Biochemist: Our starting design is a 122-residue nanobody against a Staphylococcus ComF family protein.

The target sequence is MVRCIQCNKQFVEPLNAVTIFKPAMIFCKQCEIVWEAVRIRGKTRRCPRCLKLLGADEQMCLDCEWLARNYTLMNQLYSQFQYDGVMKTLLQRYKFDKDVALCEQLAAIISFPKQRYDLIIPIPSPVERDCQRTFNPVRMVLSHLQIRYKAIIVMDYRAKQANLSKSARMQARNPFQIVDDVDLADAQVLLIDDIYTTGLTVHQAAEKLFVRKIRKFDVFTFAR

The starting nanobody is QVQLQESGGGLVQAGGSLRLSCAAAGRNFSIIAMGWFRQAPGKEREFVGTMWWLSGRTYYADSVKGRFIISRDNAKNTVYLQMNSLKPEDTAVYYCAAYVYNSGTNEKYVYWGQGTQVTVSS

Computed backbone of the complex, before any changes:
């Protein structure tokens, strides 16, 4: 008799070679159904780049078109789950409770791109921006899995710069900066963030990397 | 590849104790969870217990709760099974299993040890 970590209900699960690492900590049968409901599937009408659900009258992804006016686009988003239902609840709990069991749960269910990258770079969390060094949900998962990364993108929260001229405030609209002298020329980069919504955050971060002459970047998120 | 090396099996009197060890060795891997399974002659392999590596949380089969304790040494990639109050029914080949992430392939795998015999005499 075990308890489902998602719903905290008791159930009996047969233990065998197929289920050896799916004890009640991960999912009961009902929770597996709700997880499939939020999985991004290749059969739905989605933007091939950013995986956005396309409306019936959308021939091309409007979000990507808008981004392309101002940024060099990512090559590909990799994301397995919609930011909805059970995934939204899990990520909200993970980010606020900083629960290592939820980190392990994420690490157990996500799949990273099999492609090799010259550099893996996590996007800094908003909490780091508020001058409090605390929890970064992406870095916790990467560290658990011993995935090599470099946290070279930071938010410049001193750049709120209330006394700057109007011209300087317009130029400071991108909150990111690169804090390492690492050679990025011609690099293929993977940016990792927790949630992809419109793509503005990762494209602003990538803008700073293109100043350093990277070749291209992909994006990975837990949810879209 | 990850290799699992079990040790610590043997013959013990009913009511006695025994401690098993399992060390994971290899390159480009990180442990998500490690666990213990056992197989008595003529029976199917059964779950004994597991430990999730980051949190240290443990889960046990009902037949061993309160008698068996899983612990680990993170620096050695080693899991232990402390077996107390042993019964003849605990006689089996005990297997270590590991659920790992491989950073070279970006995939997850399950590896099994060779097994170690535990015999509990009455």
């Amino acid at each position: 008799m075990v308890r489902c970590i998602q719903c905290n209900k008791q159930f009996v699960e047969p233990l065998n070679a197929v289920t050896i690492f799916k004890p009640a900590m991960i999912f009961c049968k009902q929770c597996e159904i709700v997880w499939e409901a939020v999985r991004i599937r290749g059969k739905t009408r989605r933007c091939p780049r950013c995986l956005k659900l396309l409306g019936a009258d959308e021939q091309m992804c409007l979000d990507c078109e808008w981004l392309a006016r101002n940024y060099t686009l990512m090559n590909q988003l990799y994301s397995q789950f919609q930011y909805d239902g059970v995934m939204k609840t899990l990520l909200q709990r993970y980010k606020f409770d900083k629960d290592v069991a939820l980190c392990e749960q994420l690490a157990a269910i996500i799949s990273f791109p099999k492609q090799r990258y010259d550099l893996i770079i996590p996007i800094p969390s908003p909490v780091e921006r508020d001058c409090q060094r605390t929890f970064n949900p992406v870095r916790m998962v990467l560290s658990h899995l011993q995935i090599r990364y470099k946290a070279i993108i930071v938010m410049d929260y001193r750049a709120k710069q209330a006394n700057l001229s109007k011209s300087a405030r317009m130029q400071a609209r991108n909150p990111f900066q690169i804090v390492d002298d690492v050679d990025l020329a011609d690099a293929q980069v993977l940016l990792i963030d927790d949630i992809y919504t419109t793509g503005l955050t990762v494209h602003q971060a990538a803008e700073k990397l293109f100043v350093r002459k990277i070749r291209k970047f992909d994006v990975f998120t837990f949810a879209r | 590849q990850v290799q699992l090396q079990e040790s610590g099996g043997g013959l013990v009197q009913a009511g006695g104790s025994l401690r098993l060890s399992c060390a994971a060795a290899g390159r480009n891997f990180s442990i998500i969870a490690m666990g213990w399974f056992r197989q008595a002659p003529g029976k199917e392999r059964e779950f004994v217990g597991t430990m999730w590596w980051l949190s240290g949380r443990t889960y046990y089969a009902d037949s061993v709760k309160g008698r068996f304790i899983i612990s680990r040494d993170n620096a050695k990639n080693t899991v232990y099974l402390q077996m107390n109050s042993l019964k003849p029914e605990d006689t089996a080949v005990y297997y270590c299993a590991a659920y790992v992430y491989n950073s070279g392939t970006n995939e997850k795998y399950v590896y099994w040890g060779q097994g170690t015999q535990v015999t509990v005499s009455s």

Numbering runs sequentially along each chain, not by an antibody scheme. How does the binder sit?

Structural biologist: Every structure and binding outcome here is computed, not measured. The binder's CDR1 rests against target L145 and Q146, while CDR2 gathers around target E104. CDR3 reaches the target stretch from A107 to K114, as well as target F21, L145 and I147. This design is our reference until a better one replaces it.

Biochemist: Does I32L improve recognition of the target?

Structural biologist: No, predicted recognition is about the same. This CDR1 side chain trades contact with target L145 for neighbouring H144, and binder Y101 loses target F112. Either aliphatic shape seems acceptable, and I32 stays.

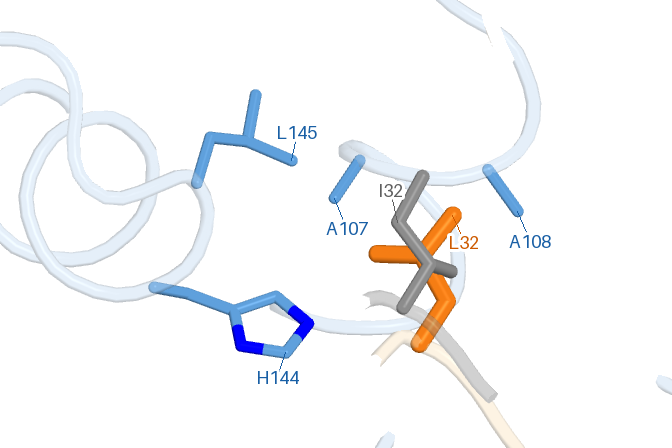
I32L near target H144 and L145, with the old side chain gray, the new one orange and target residues blue. Each close-up shows one of several predicted models, with close polar atoms joined by dashes; the text goes by what most predictions agree on, which may be fewer bonds.

Biochemist: True or false: K108Y would cost some binding.

Structural biologist: True, predicted binding falls sharply. In CDR3, K108 hydrogen-bonds to the backbone of target A107, A108 and I110. With tyrosine, the binder cannot be placed reliably. Lysine's ammonium group probably suits that cluster of carbonyls in a way a phenol cannot.

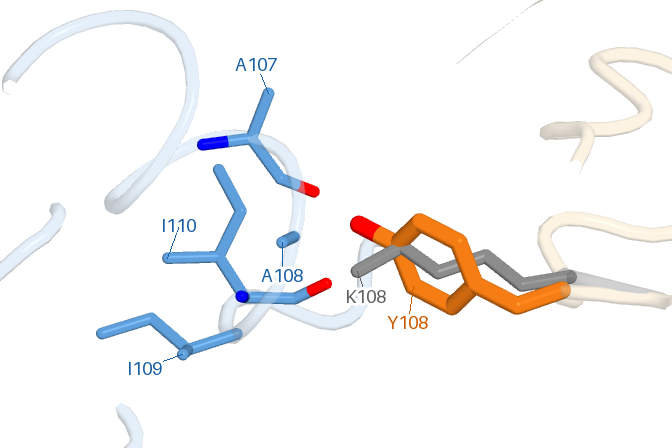
K108Y laid onto the reference pose, beside target A107 through I110.

Biochemist: True or false: A33I strengthens binding.

Structural biologist: True, predicted binding improves. Both residues touch target F21 from CDR1, but the larger isoleucine may fit against the ring more snugly. The binder's framework F47 also picks up target V2. This becomes the reference.

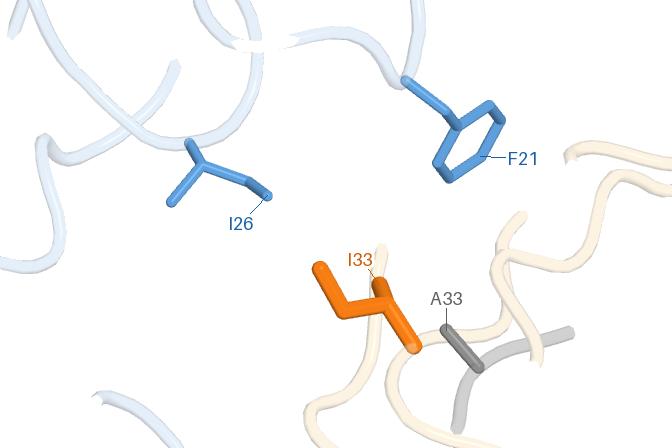
A33I beside target F21 and I26.

Biochemist: Weaker or stronger with K108P?

Structural biologist: Much weaker, by prediction. The binder adopts a different pose, with proline against target R139 and the lysine's hydrogen bonds gone. Proline has no donor and constrains the loop. As with tyrosine, the likely problem is losing the ammonium group.

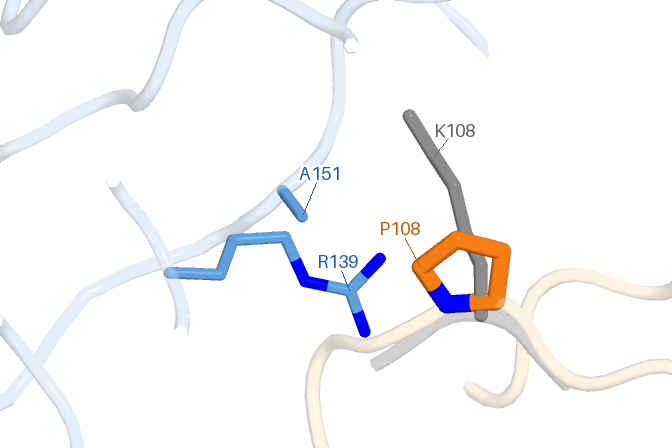
K108P near target R139 and A151, with the reference laid onto the variant's pose.

Biochemist: Is W52K/V110F bad news for binding?

Structural biologist: Yes, the prediction is far worse. In the reference, CDR2's W52 lies against target I5, E104 and A108, and CDR3's V110 meets target F21. The variant has no dependable pose. Removing the broad indole or crowding F21 could be responsible, but the pair doesn't separate them.

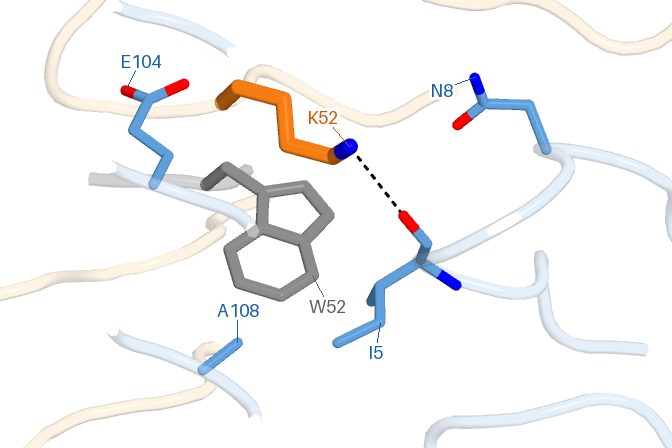
W52K with target I5, N8, E104 and A108.

Biochemist: Assess whether S30T/W52Y damages binding.

Structural biologist: It does; predicted binding suffers. In CDR1, threonine keeps serine's hydrogen bond to the target L145 backbone but loses target Q146. Tyrosine at 52 retains target E104 while giving up I5 and A108, and binder Y101 loses target F112. A new salt bridge from binder R57 to target D99 apparently cannot offset the thinner packing.

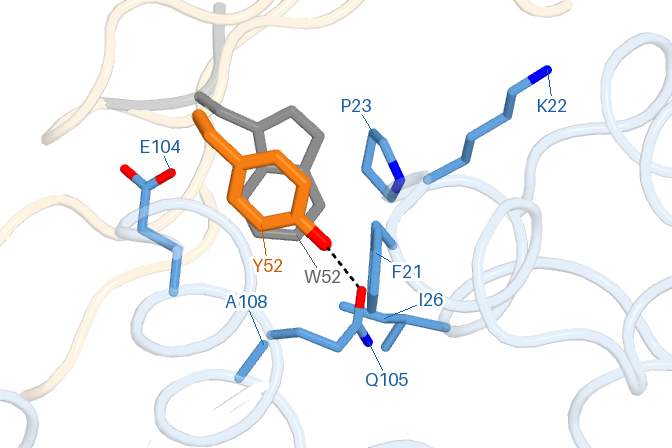
W52Y among target I26, E104, Q105 and A108.

Biochemist: Does L54H/R57L improve recognition?

Structural biologist: No, predicted recognition worsens greatly. Both sit in CDR2. Histidine adds a hydrogen bond to the target H144 backbone but drops leucine's contact with target V100. R57 only grazes target A101, and its replacement finds no lasting partner. Binder F47 also loses target V2, and binder Y99 its hydrogen bond to target A108. Either substitution could be to blame.

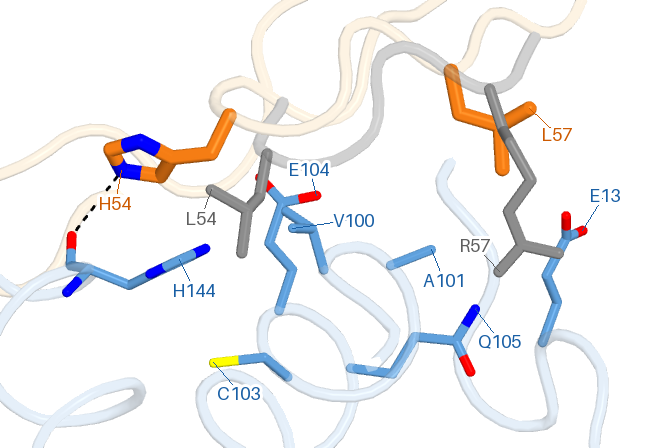
L54H/R57L near target V100, A101, E104 and H144.

Biochemist: True or false: N28D would cost some binding.

Structural biologist: False; binding is predicted to hold. Neither residue at this CDR1 position engages the target consistently, which may be why the charge is tolerated. Binder V110 loses target F21 without evident cost. The reference keeps N28.

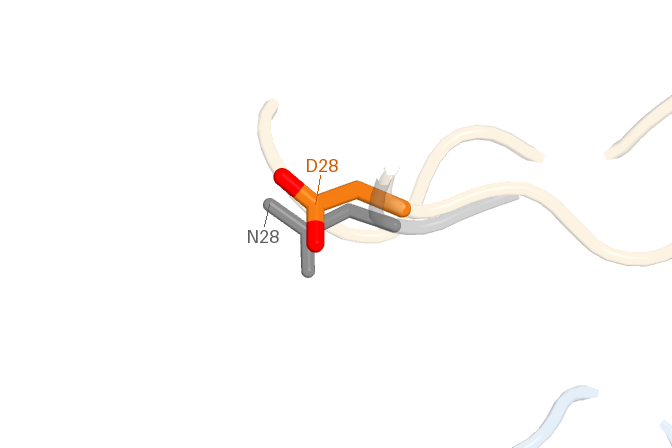
N28D, with no target residue close enough to draw.

Biochemist: True or false: S103Q strengthens binding.

Structural biologist: True, modelled binding improves. Serine at this CDR3 position has no stable partner, whereas glutamine hydrogen-bonds to the target L145 backbone and rests against target Q146. Its extra length plausibly brings a polar group within reach. S103Q joins A33I in the reference.

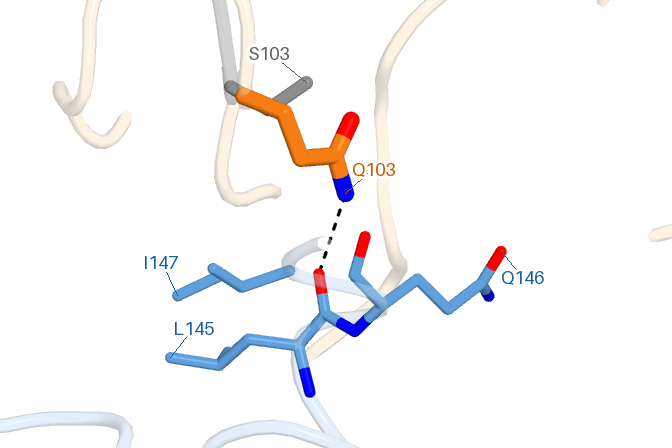
S103Q beside target L145, Q146 and I147.

Biochemist: Weaker or stronger with Y59W?

Structural biologist: Neither, in the prediction. The larger CDR2 ring keeps target R3 and adds N8, and binder R45 gains target L15. However, binder F37 and W112 lose target I20, and binder V110 loses target F21. These shifts may cancel, and Y59 stays.

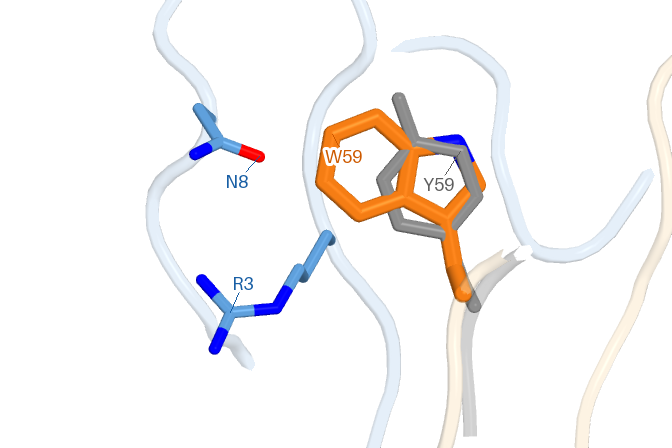
Y59W beside target R3 and N8.

Biochemist: Is S30A/Y101F bad news for binding?

Structural biologist: No, the prediction is good news. Alanine gives up the hydrogen bond to target L145 yet still touches L145 and Q146. In CDR3, phenylalanine keeps tyrosine's contacts with target F112, L145 and I147. Binder N106 gains target F112, while binder F37 loses target I20. Shedding hydroxyls may make this greasy patch easier to bury, though neither substitution can be credited alone. Both enter the reference.

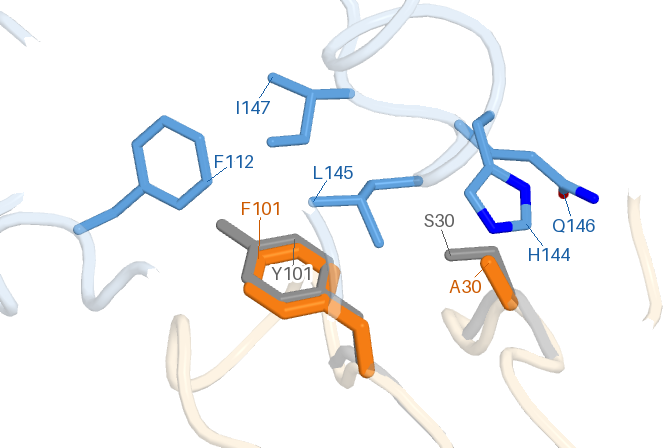
S30A/Y101F with target F112, L145, Q146 and I147.

Biochemist: Assess whether Y99F damages binding.

Structural biologist: It doesn't; computed binding is stable. This CDR3 ring still touches target A108, but loses its hydrogen bond to that backbone and its contact with target I26. The hydroxyl looks dispensable, though removing it gains nothing, so Y99 remains.

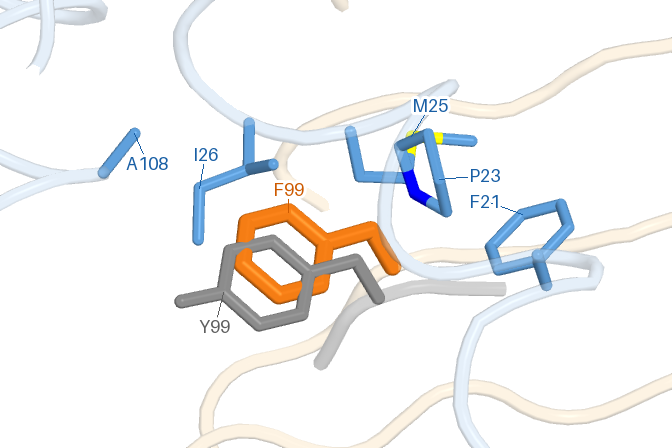
Y99F near target F21, I26 and A108.

Biochemist: Does F101W improve recognition?

Structural biologist: No, predicted recognition is far worse. Tryptophan touches the same target F112, L145 and I147, and the backbone of binder Y60 even gains a hydrogen bond to target R3. The contacts don't explain the drop. Perhaps the indole is too bulky to sit comfortably where tyrosine and phenylalanine fit.

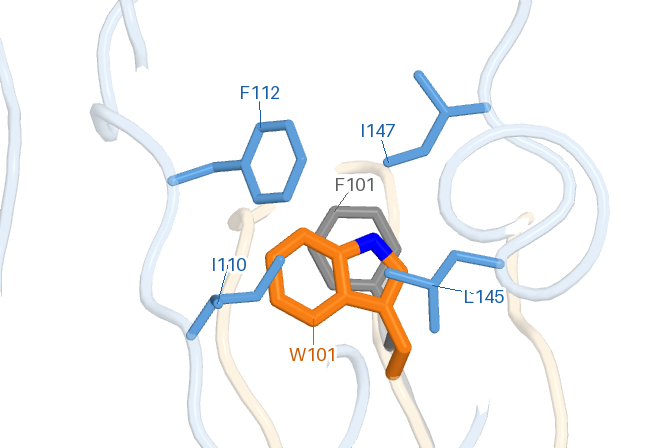
F101W among target I110, F112, L145 and I147.

Biochemist: True or false: E107D would cost some binding.

Structural biologist: False; predicted binding is retained. The shorter CDR3 acid keeps the salt bridge to target K114 but no longer lies against that residue, and binder N106 loses target F112. Charge may matter more than length here. E107 stays.

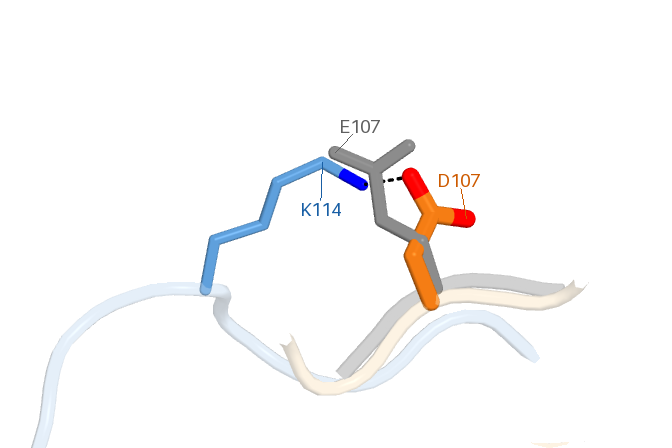
E107D beside target K114.

Biochemist: True or false: L54R/Q103N strengthens binding.

Structural biologist: False; predicted binding gets weaker. Arginine keeps target V100, E104 and H144 but loses C103, although its backbone and that of binder W53 gain hydrogen bonds to target E104. Asparagine holds on to target Q146 but loses glutamine's hydrogen bonds with target L145 and R116. Shorter reach, a charge in leucine's partly nonpolar site, or both could explain it.

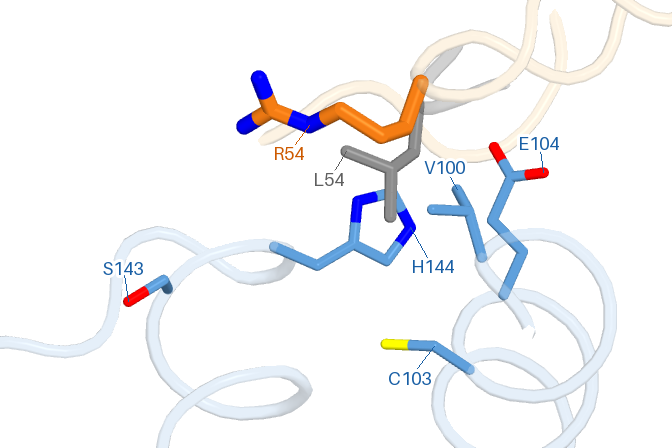
L54R with target V100, C103, E104 and H144.

Biochemist: Which design is best overall?

Structural biologist: The one carrying S30A/A33I/Y101F/S103Q. It is predicted to bind far better than the start, with a confidently modelled interface.

Its sequence is QVQLQESGGGLVQAGGSLRLSCAAAGRNFAIIIMGWFRQAPGKEREFVGTMWWLSGRTYYADSVKGRFIISRDNAKNTVYLQMNSLKPEDTAVYYCAAYVFNQGTNEKYVYWGQGTQVTVSS

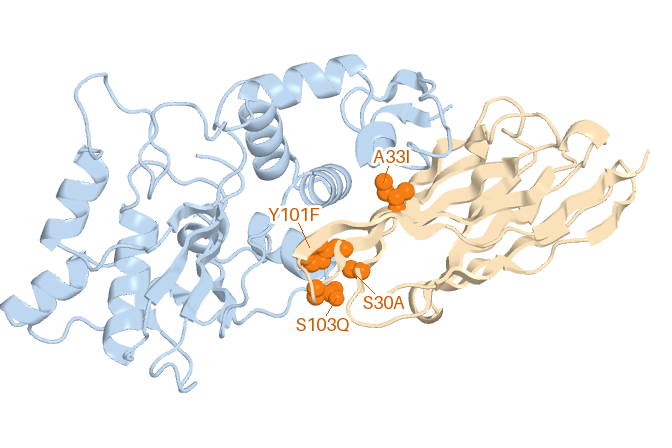
The final complex, with the target pale blue, the binder pale orange and side chains that differ from the start as orange spheres.

Biochemist: So what does this target want from a binder?

Structural biologist: The predictions favor polar side chains long enough to reach the target's backbone: lysine at binder 108 for target A107, A108 and I110, and glutamine at binder 103 for target L145 and Q146. Either acid at binder 107 can pair with target K114.

They also favor nonpolar groups of suitable size. Phenylalanine at binder 101 meets target F112, L145 and I147, and does well together with alanine at 30. Isoleucine beats alanine at binder 33, although its contact with target F21 does not persist in the final model, where binder F37, A97, V110 and W112 cover that ring. Binder W52 and L54 look worth keeping around target E104, though that evidence comes only from paired substitutions.

Avoid tyrosine or proline at binder 108 and tryptophan at 101, and don't assume that a bigger ring or an extra hydrogen bond will improve predicted binding.